# Reading a nanobody interface on methyltransferase H

The target was ribosomal RNA large subunit methyltransferase H from Seleniivibrio: MLIKIVMASKIKEPEIKALVDRYIKMSNGFMPVSVEVDKNRQGAQQKGLLVGMDPKGTKFTSESFAAWLNKRVETYGDITFYIGEAEGLPADVRASAKEFISLSEMTMAHRVSLLVLAEQVYRALTIINGHPYHK

The starting binder was a nanobody (VHH), numbered sequentially along its chain: DVQLQASGGGSVQAGGSLRLSCVASQNISRFFNMGWYRQVPGSQRERVALIMYRPTEYAGSVEGRFTISRDNAKNSIYLQMNNLKPEDSAVYYCRAKVGRSYWGQGTQVTVSS

In silico complex, binder last:
Amino acid sequence: MLIKIVMASKIKEPEIKALVDRYIKMSNGFMPVSVEVDKNRQGAQQKGLLVGMDPKGTKFTSESFAAWLNKRVETYGDITFYIGEAEGLPADVRASAKEFISLSEMTMAHRVSLLVLAEQVYRALTIINGHPYHK
Amino acid sequence: DVQLQASGGGSVQAGGSLRLSCVASQNISRFFNMGWYRQVPGSQRERVALIMYRPTEYAGSVEGRFTISRDNAKNSIYLQMNNLKPEDSAVYYCRAKVGRSYWGQGTQVTVSS
């Protein structure tokens, strides 16, 4: 089982990358989690569940996101979250994704979306495993 | 469906050791965590030990005496129980979690004074 967060383009800000790397490292205490850039435009060809990040997607509380993630890992084993660019998800990714989720009704820069998603994945894994972090 | 088979229970005098085993019907790397729980009649099951992808956790009453481990090649987890005490007497259950919890049948541990 593996969680991948796939970006359409690279993060330029080293401070954001450092924070993201920290959450990914902590998440790897609970299961394999990675961040990748979709260099070869193959993001639509992911094994397991492909999830598009979209402001109009399904919304969650922290608890409901943990429950959702727990169920999808049970069903699919592997999950890929795809974060698009300012224009949204690539058309092939949008056509291939089985589910769409939202981190907020507010529009966010993709580098901020990456940081928020990385933190929320870590938080969900702490809830699933019964570790104190979520209050 | 996941099936878990626990074994290694038995009777032992206080200060003795036992090793419990739990074999899963599936690759244990697919679970978020696995663990050992115990129950005495009339009480709720209590968590004894938990093994996750990297960390392990123990109930305070068993820390330093019990060790949880896994062997992915054998789809198994183990509980090495050392310096056993009469209060460790219980039915021991293994559990695996992904989505729901899956439980094995219990194995009785009896520690006599």
């Amino acid at each position: 089982m593996l969680i991948k967060i796939v970006m359409a383009s690279k993060i330029k800000e080293p401070e954001i990358k450092a924070l993201v790397d920290r959450y990914i490292k902590m998440s790897n205490g609970f299961m394999p989690v990675s961040v990748e850039v979709d260099k070869n435009r193959q993001g639509a060809q992911q094994k397991g569940l492909l999830v598009g990040m979209d402001p109009k997607g399904t919304k969650f509380t922290s608890e409901s996101f943990a429950a959702w993630l727990n169920k999808r890992v049970e069903t699919y084993g592997d999950i890929t979250f795809y974060i698009g660019e300012a224009e949204g998800l690539p058309a092939d990714v949008r056509a291939s994704a089985k589910e769409f989720i939202s981190l907020s009704e507010m529009t966010m820069a993709h580098r901020v979306s990456l940081l928020v998603l990385a933190e929320q994945v870590y938080r969900a894994l702490t809830i699933i495993n019964g570790h104190p972090y979520h209050k | 469906d996941v099936q878990l088979q626990a074994s290694g229970g038995g009777s032992v005098q206080a200060g003795g050791s036992l090793r419990l085993s739990c074999v899963a019907s599936q690759n244990i790397s697919r679970f978020f965590n696995m663990g050992w729980y115990r129950q005495v009649p009339g009480s709720q099951r209590e968590r004894v030990a938990l093994i996750m992808y990297r960390p392990t956790e123990y109930a305070g009453s068993v820390e330093g005496r019990f060790t949880i481990s896994r062997d992915n090649a054998k789809n198994s987890i183990y509980l090495q129980m050392n310096n056993l005490k009469p209060e460790d007497s219980a039915v021991y259950y293994c559990r695996a979690k992904v989505g729901r919890s899956y439980w094995g049948q219990g194995t009785q541990v009896t520690v006599s004074s």

The site brought together three parts of the target: N28 through P32, at the end of a helix and the start of a loop; a helical face carrying N70, V73 and E74; and the C-terminal region around I128 and N129. The binder's CDR2 lay along the first, CDR3 met the second, and CDR1 reached between them, also touching target M1.

Every structure and binding outcome described here was computed, not measured. Each variant was made from the best design up to that point, called the baseline, and compared with it.

## Contacts from the three CDRs

R54S+Y102S was predicted to bind more weakly. In CDR2, R54 had hydrogen-bonded to the backbones of target N28 and G29 and packed against G29, while Y102 in CDR3 had hydrogen-bonded to target E74. Short serines may have been unable to stand in for these long side chains. However, the variant could not be placed reliably on the target, and neither replacement could be blamed alone.

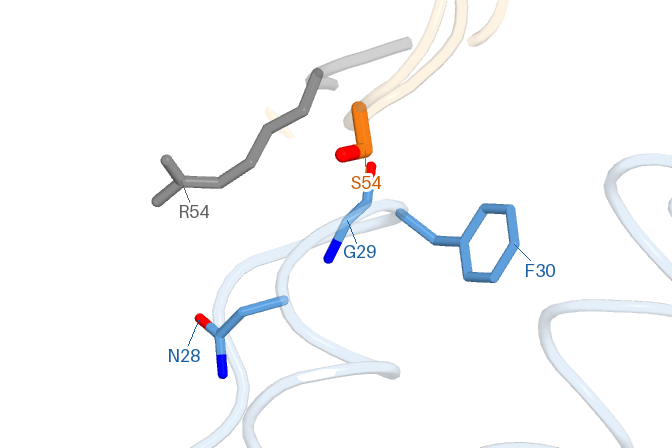
R54S near target N28, G29 and F30, with the variant laid onto the earlier design's pose; close-ups show the old side chain in gray, the new in orange and target residues in blue. Dashes in these pictures mark polar contacts in a single prediction; only those that persist from model to model count as bonds in the text.

F32I, in CDR1, ranked worse. The binder's phenylalanine had rested against target M1, M31, N70, V73, L125 and I128, a largely hydrophobic patch. Isoleucine is also hydrophobic but smaller, and this design may have depended on the ring's broad coverage. No dependable model of the complex emerged to confirm that.

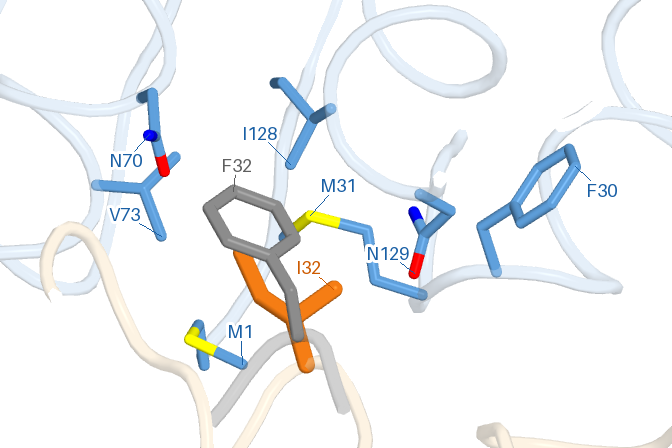
F32I among target M1, F30, M31, N70, V73, I128 and N129.

P55L, in CDR2, was predicted to improve binding greatly and became the baseline. Proline had simply packed against target G29. Leucine kept that contact, reached target F30 and formed a backbone-to-backbone hydrogen bond with G29. Proline lacks a backbone NH, so replacing it probably let the loop pair with the target's main chain. The gain came even though binder Y53 lost its packing on G29 and R54 lost its hydrogen bond to N28.

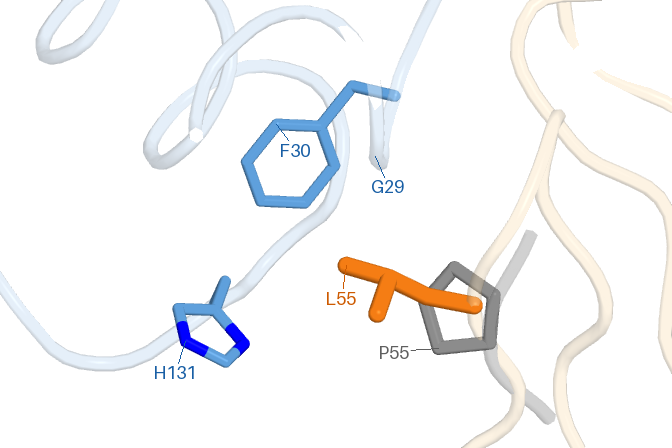
P55L beside target G29, F30 and H131.

## CDR1 and the patch around target M1

F32I, now made alongside L55, was predicted to be harmless, though it brought no gain and was not kept. Isoleucine retained target M1, V73 and I128 while giving up M31, N70 and L125. The same replacement had ranked worse before, so the improved CDR2 contact may have made the binder less dependent on the ring.

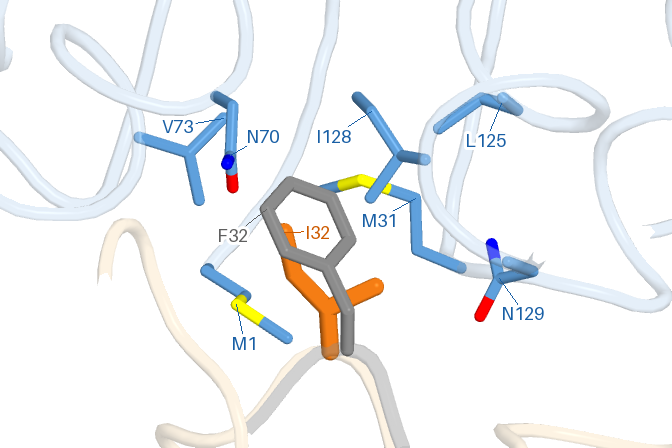
F32I with target M1, M31, N70, V73, L125, I128 and N129.

R30H was expected to hurt binding and was dropped. This CDR1 arginine had only grazed target M1 and E74, whereas histidine hydrogen-bonded to the M1 backbone. The contacts did not explain the result, although losing a positive charge near the acidic E74 could have contributed.

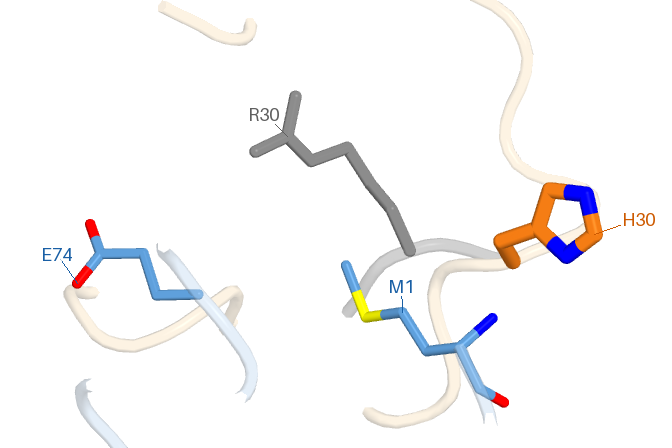
R30H near target M1 and E74.

## The backbone around target N129 and G29

L50Q, in CDR2, ranked better and was carried forward. Leucine had made only glancing contact with target N129, but glutamine hydrogen-bonded to its backbone. The binder's framework residue R47 also gained hydrogen bonds to the backbones of target N129 and G130. Exposed main chain offers polar groups that leucine's side chain cannot satisfy, which probably made an amide the better partner.

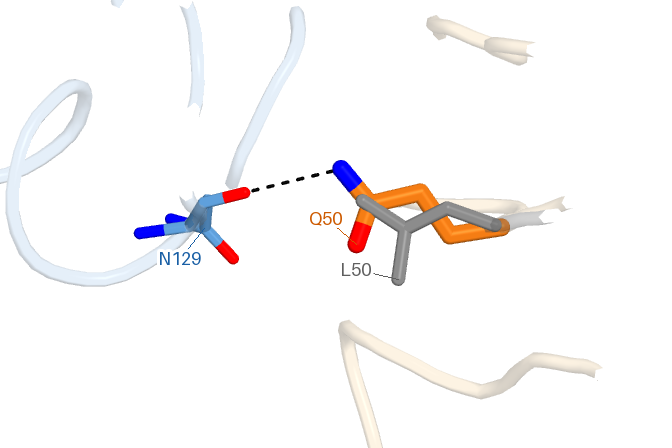
L50Q next to target N129.

L55S left predicted binding about the same, and leucine stayed. Serine preserved the main-chain hydrogen bond and the packing with target G29. It lost target F30 but added another hydrogen bond to the G29 backbone, while binder K97 came to rest against target I128. The new contacts plausibly offset the lost hydrophobic one.

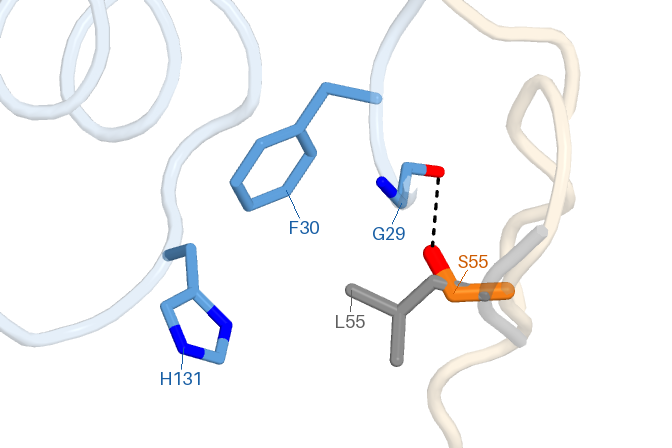
L55S beside target G29, F30 and H131.

## CDR3 and the edges of the site

G99V, in CDR3, was predicted to impair binding severely and was discarded. Glycine had made a backbone hydrogen bond to target N70. Valine lost that bond and instead lay against target N70, K71 and E74, while binder K97 gained a hydrogen bond to the target I128 backbone. A branched hydrophobic group among these polar residues probably kept the loop from approaching the helix as glycine had.

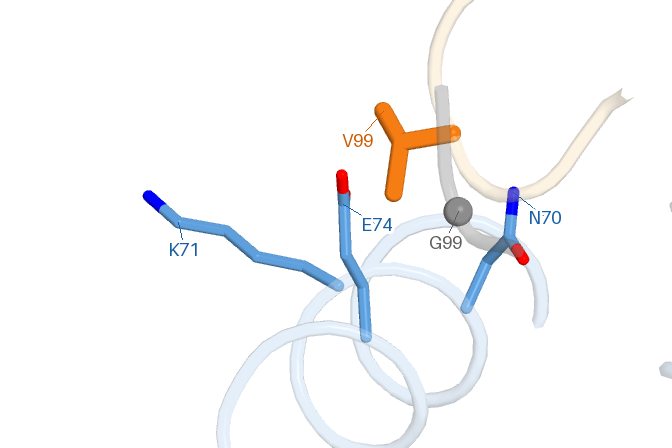
G99V against target N70, K71 and E74.

R54T made no real difference to predicted binding, so arginine remained. Both residues formed the backbone-to-backbone hydrogen bond with target G29. Arginine packed against target N28, whereas threonine hydrogen-bonded to its backbone. In this baseline, the position apparently needed neither a long side chain nor a positive charge.

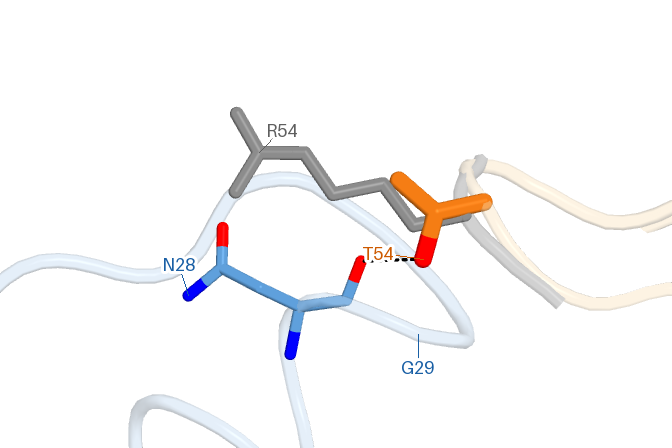
R54T beside target N28 and G29.

F32I+K97M was predicted to bind more tightly and became the baseline. Binder F32 had by then been contacting target M1, M31 and P32, and isoleucine instead met M1, V73 and I128. In CDR3, K97 had only brushed target N70 and I128, whereas methionine packed against I128. Two uncharged side chains now shared that hydrophobic residue, a plausible source of the gain. F32I alone had not helped in earlier backgrounds, but K97M was never tested alone, so the credit belonged to the pair.

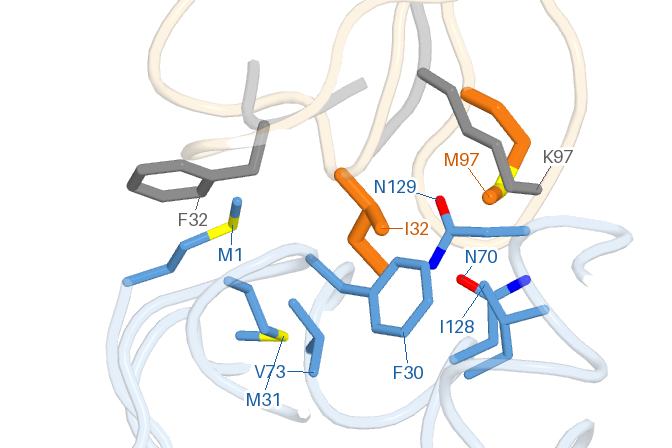
F32I+K97M among target M1, F30, M31, N70, V73, I128 and N129.

V98S ranked worse and was not kept. This CDR3 valine had packed against target V73 and E74, but serine made only faint contact with N70 and E74. The smaller, polar side chain probably gave up useful hydrophobic contact with V73, and it formed no hydrogen bond to the target in exchange.

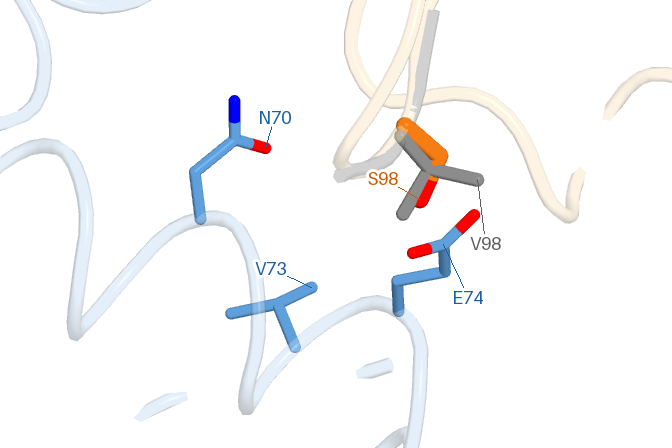
V98S near target N70, V73 and E74.

## CDR2 and its neighbors

L55G was expected to hurt binding badly, and leucine was retained. Glycine still formed the main-chain hydrogen bond with target G29, but the packing on G29 and F30 vanished. That bond alone was evidently insufficient. Since serine had been tolerated, the position seemed to need a side chain that touched the target, though not necessarily a large one. Glycine may also have made the loop too flexible.

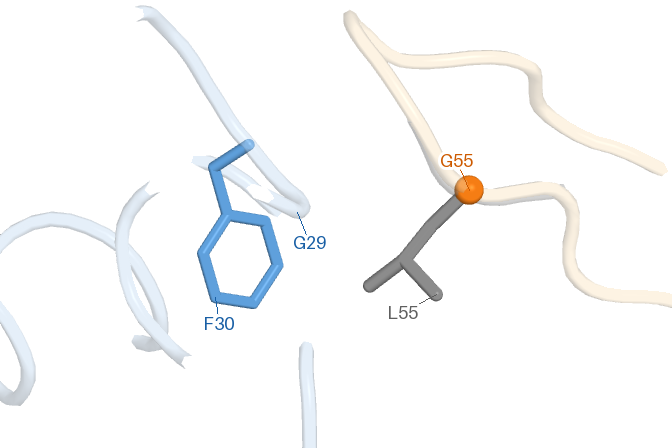
L55G beside target G29 and F30.

R30P+L55P ranked far worse and was set aside. Binder R30 had made only marginal contact with target M1 and E74, while L55 had supplied the G29 hydrogen bond and packing on G29 and F30. The variant yielded no trustworthy binding arrangement. Restoring P55 reversed an earlier large gain and removed a backbone NH, making it a likely cause, but a proline in CDR1 could have added to the loss.

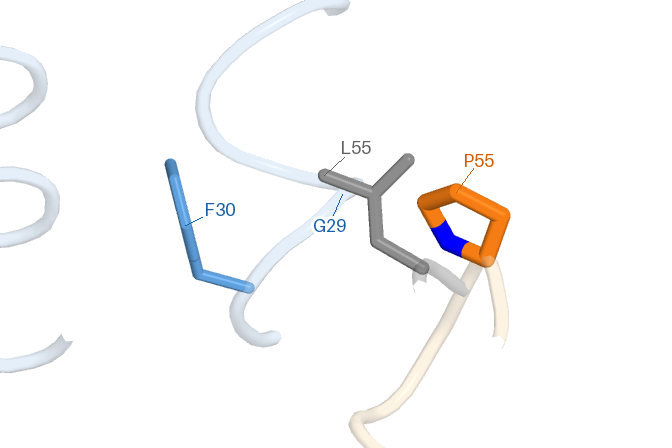
L55P beside target G29 and F30.

E57G, in CDR2, was predicted to bind much more weakly and was rejected. Glutamate had both hydrogen-bonded to and packed against target H131. Glycine held no consistent contact with the target, and the binder adopted a different pose. The carboxylate's pairing with histidine may therefore have helped fix the binder's orientation, although added backbone flexibility could also have mattered.

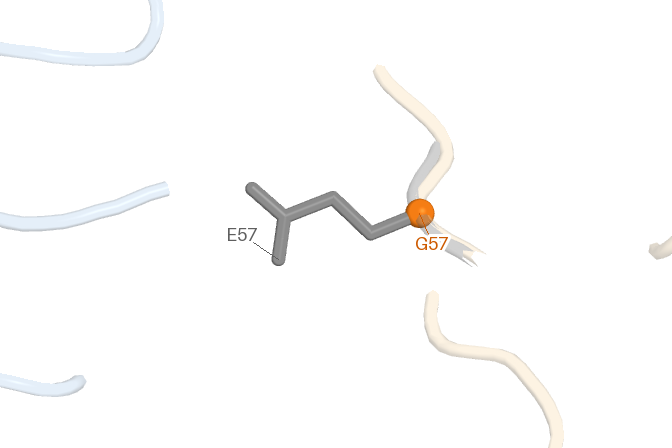
E57G, with the old binder laid onto the new pose and no target residue close enough to be drawn.

## The helical face at target N70 and V73

G99A was predicted to be very harmful, so glycine stayed. Alanine packed against target N70 and E74 but, like valine, lost the backbone hydrogen bond to N70. Even one methyl group was enough. This suggested either that there was too little room for a side chain or that the loop needed a backbone shape favored by glycine.

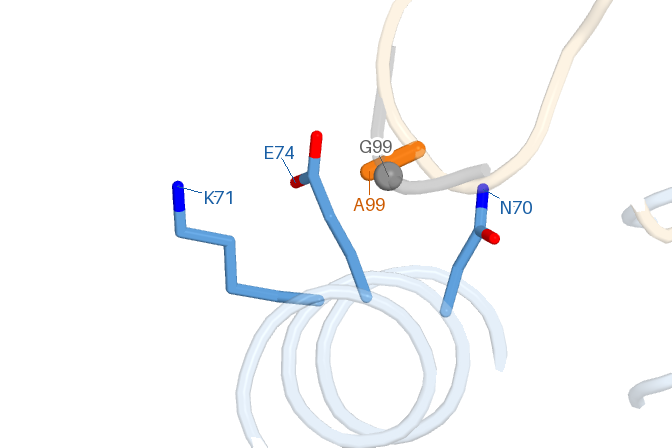
G99A against target N70, K71 and E74.

I32K ranked far worse and was not adopted. Isoleucine had packed against target M1, V73 and I128. Lysine kept V73, touched M31 and hydrogen-bonded to N70, but lost M1 and I128. Binder V98 also shifted from target V73 and E74 to M1. Placing a charge in this hydrophobic patch and disturbing the adjacent CDR3 packing probably cost more than the new hydrogen bond returned.

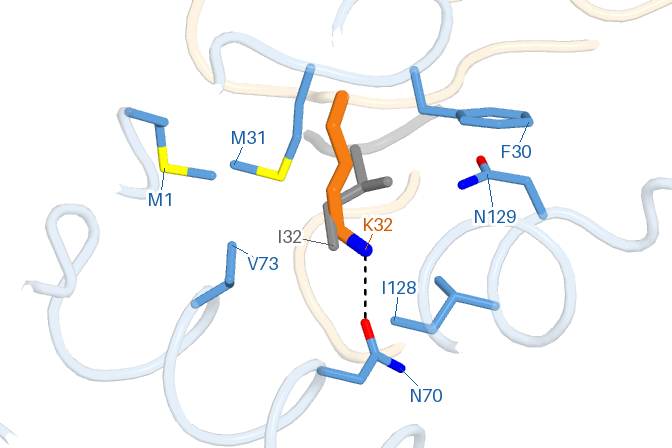
I32K among target M1, F30, M31, N70, V73, I128 and N129.

## What the target asked of a binder

The best design overall carried F32I+L50Q+P55L+K97M. It was predicted to bind far more tightly than the starting nanobody, and its interface was modelled with confidence.

Its sequence was: DVQLQASGGGSVQAGGSLRLSCVASQNISRFINMGWYRQVPGSQRERVAQIMYRLTEYAGSVEGRFTISRDNAKNSIYLQMNNLKPEDSAVYYCRAMVGRSYWGQGTQVTVSS

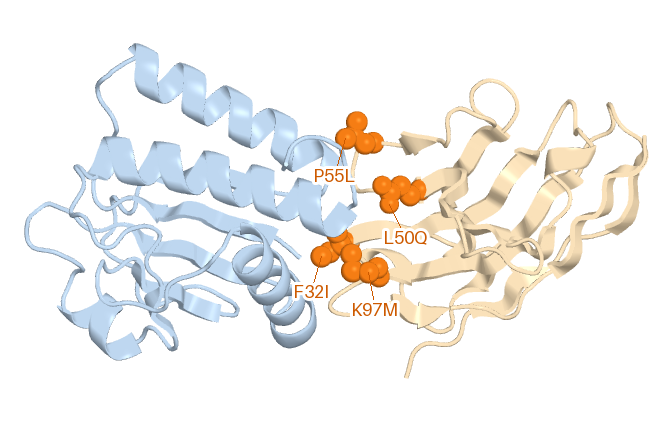
The whole final complex, with the target in pale blue, the binder in pale orange and side chains that differ from the start as orange spheres.

The predictions favored a CDR2 that paired with the target's main chain at G29 and F30 through binder positions 53 to 55. Position 55 needed a backbone NH and a contacting side chain, with leucine and serine doing about equally well. Position 54 accepted arginine or threonine. Binder M52 and Y53 added packing along target F30 to P32, but were never varied.

Against target M1, V73 and I128, the predictions favored hydrophobic side chains: I32 together with M97, and V98 beside them. Around target N129 to H131 they favored polar partners, namely Q50 and E57, supported by the unvaried N33 and R47. Glycine was preferred at binder position 99, where the backbone met target N70. Binder Y102 hydrogen-bonded to target E74, though its contribution was never isolated.

The choices to avoid, by these predictions, were proline or glycine at binder position 55, glycine at 57, lysine at 32, histidine at 30, serine at 98 and even a small side chain at 99.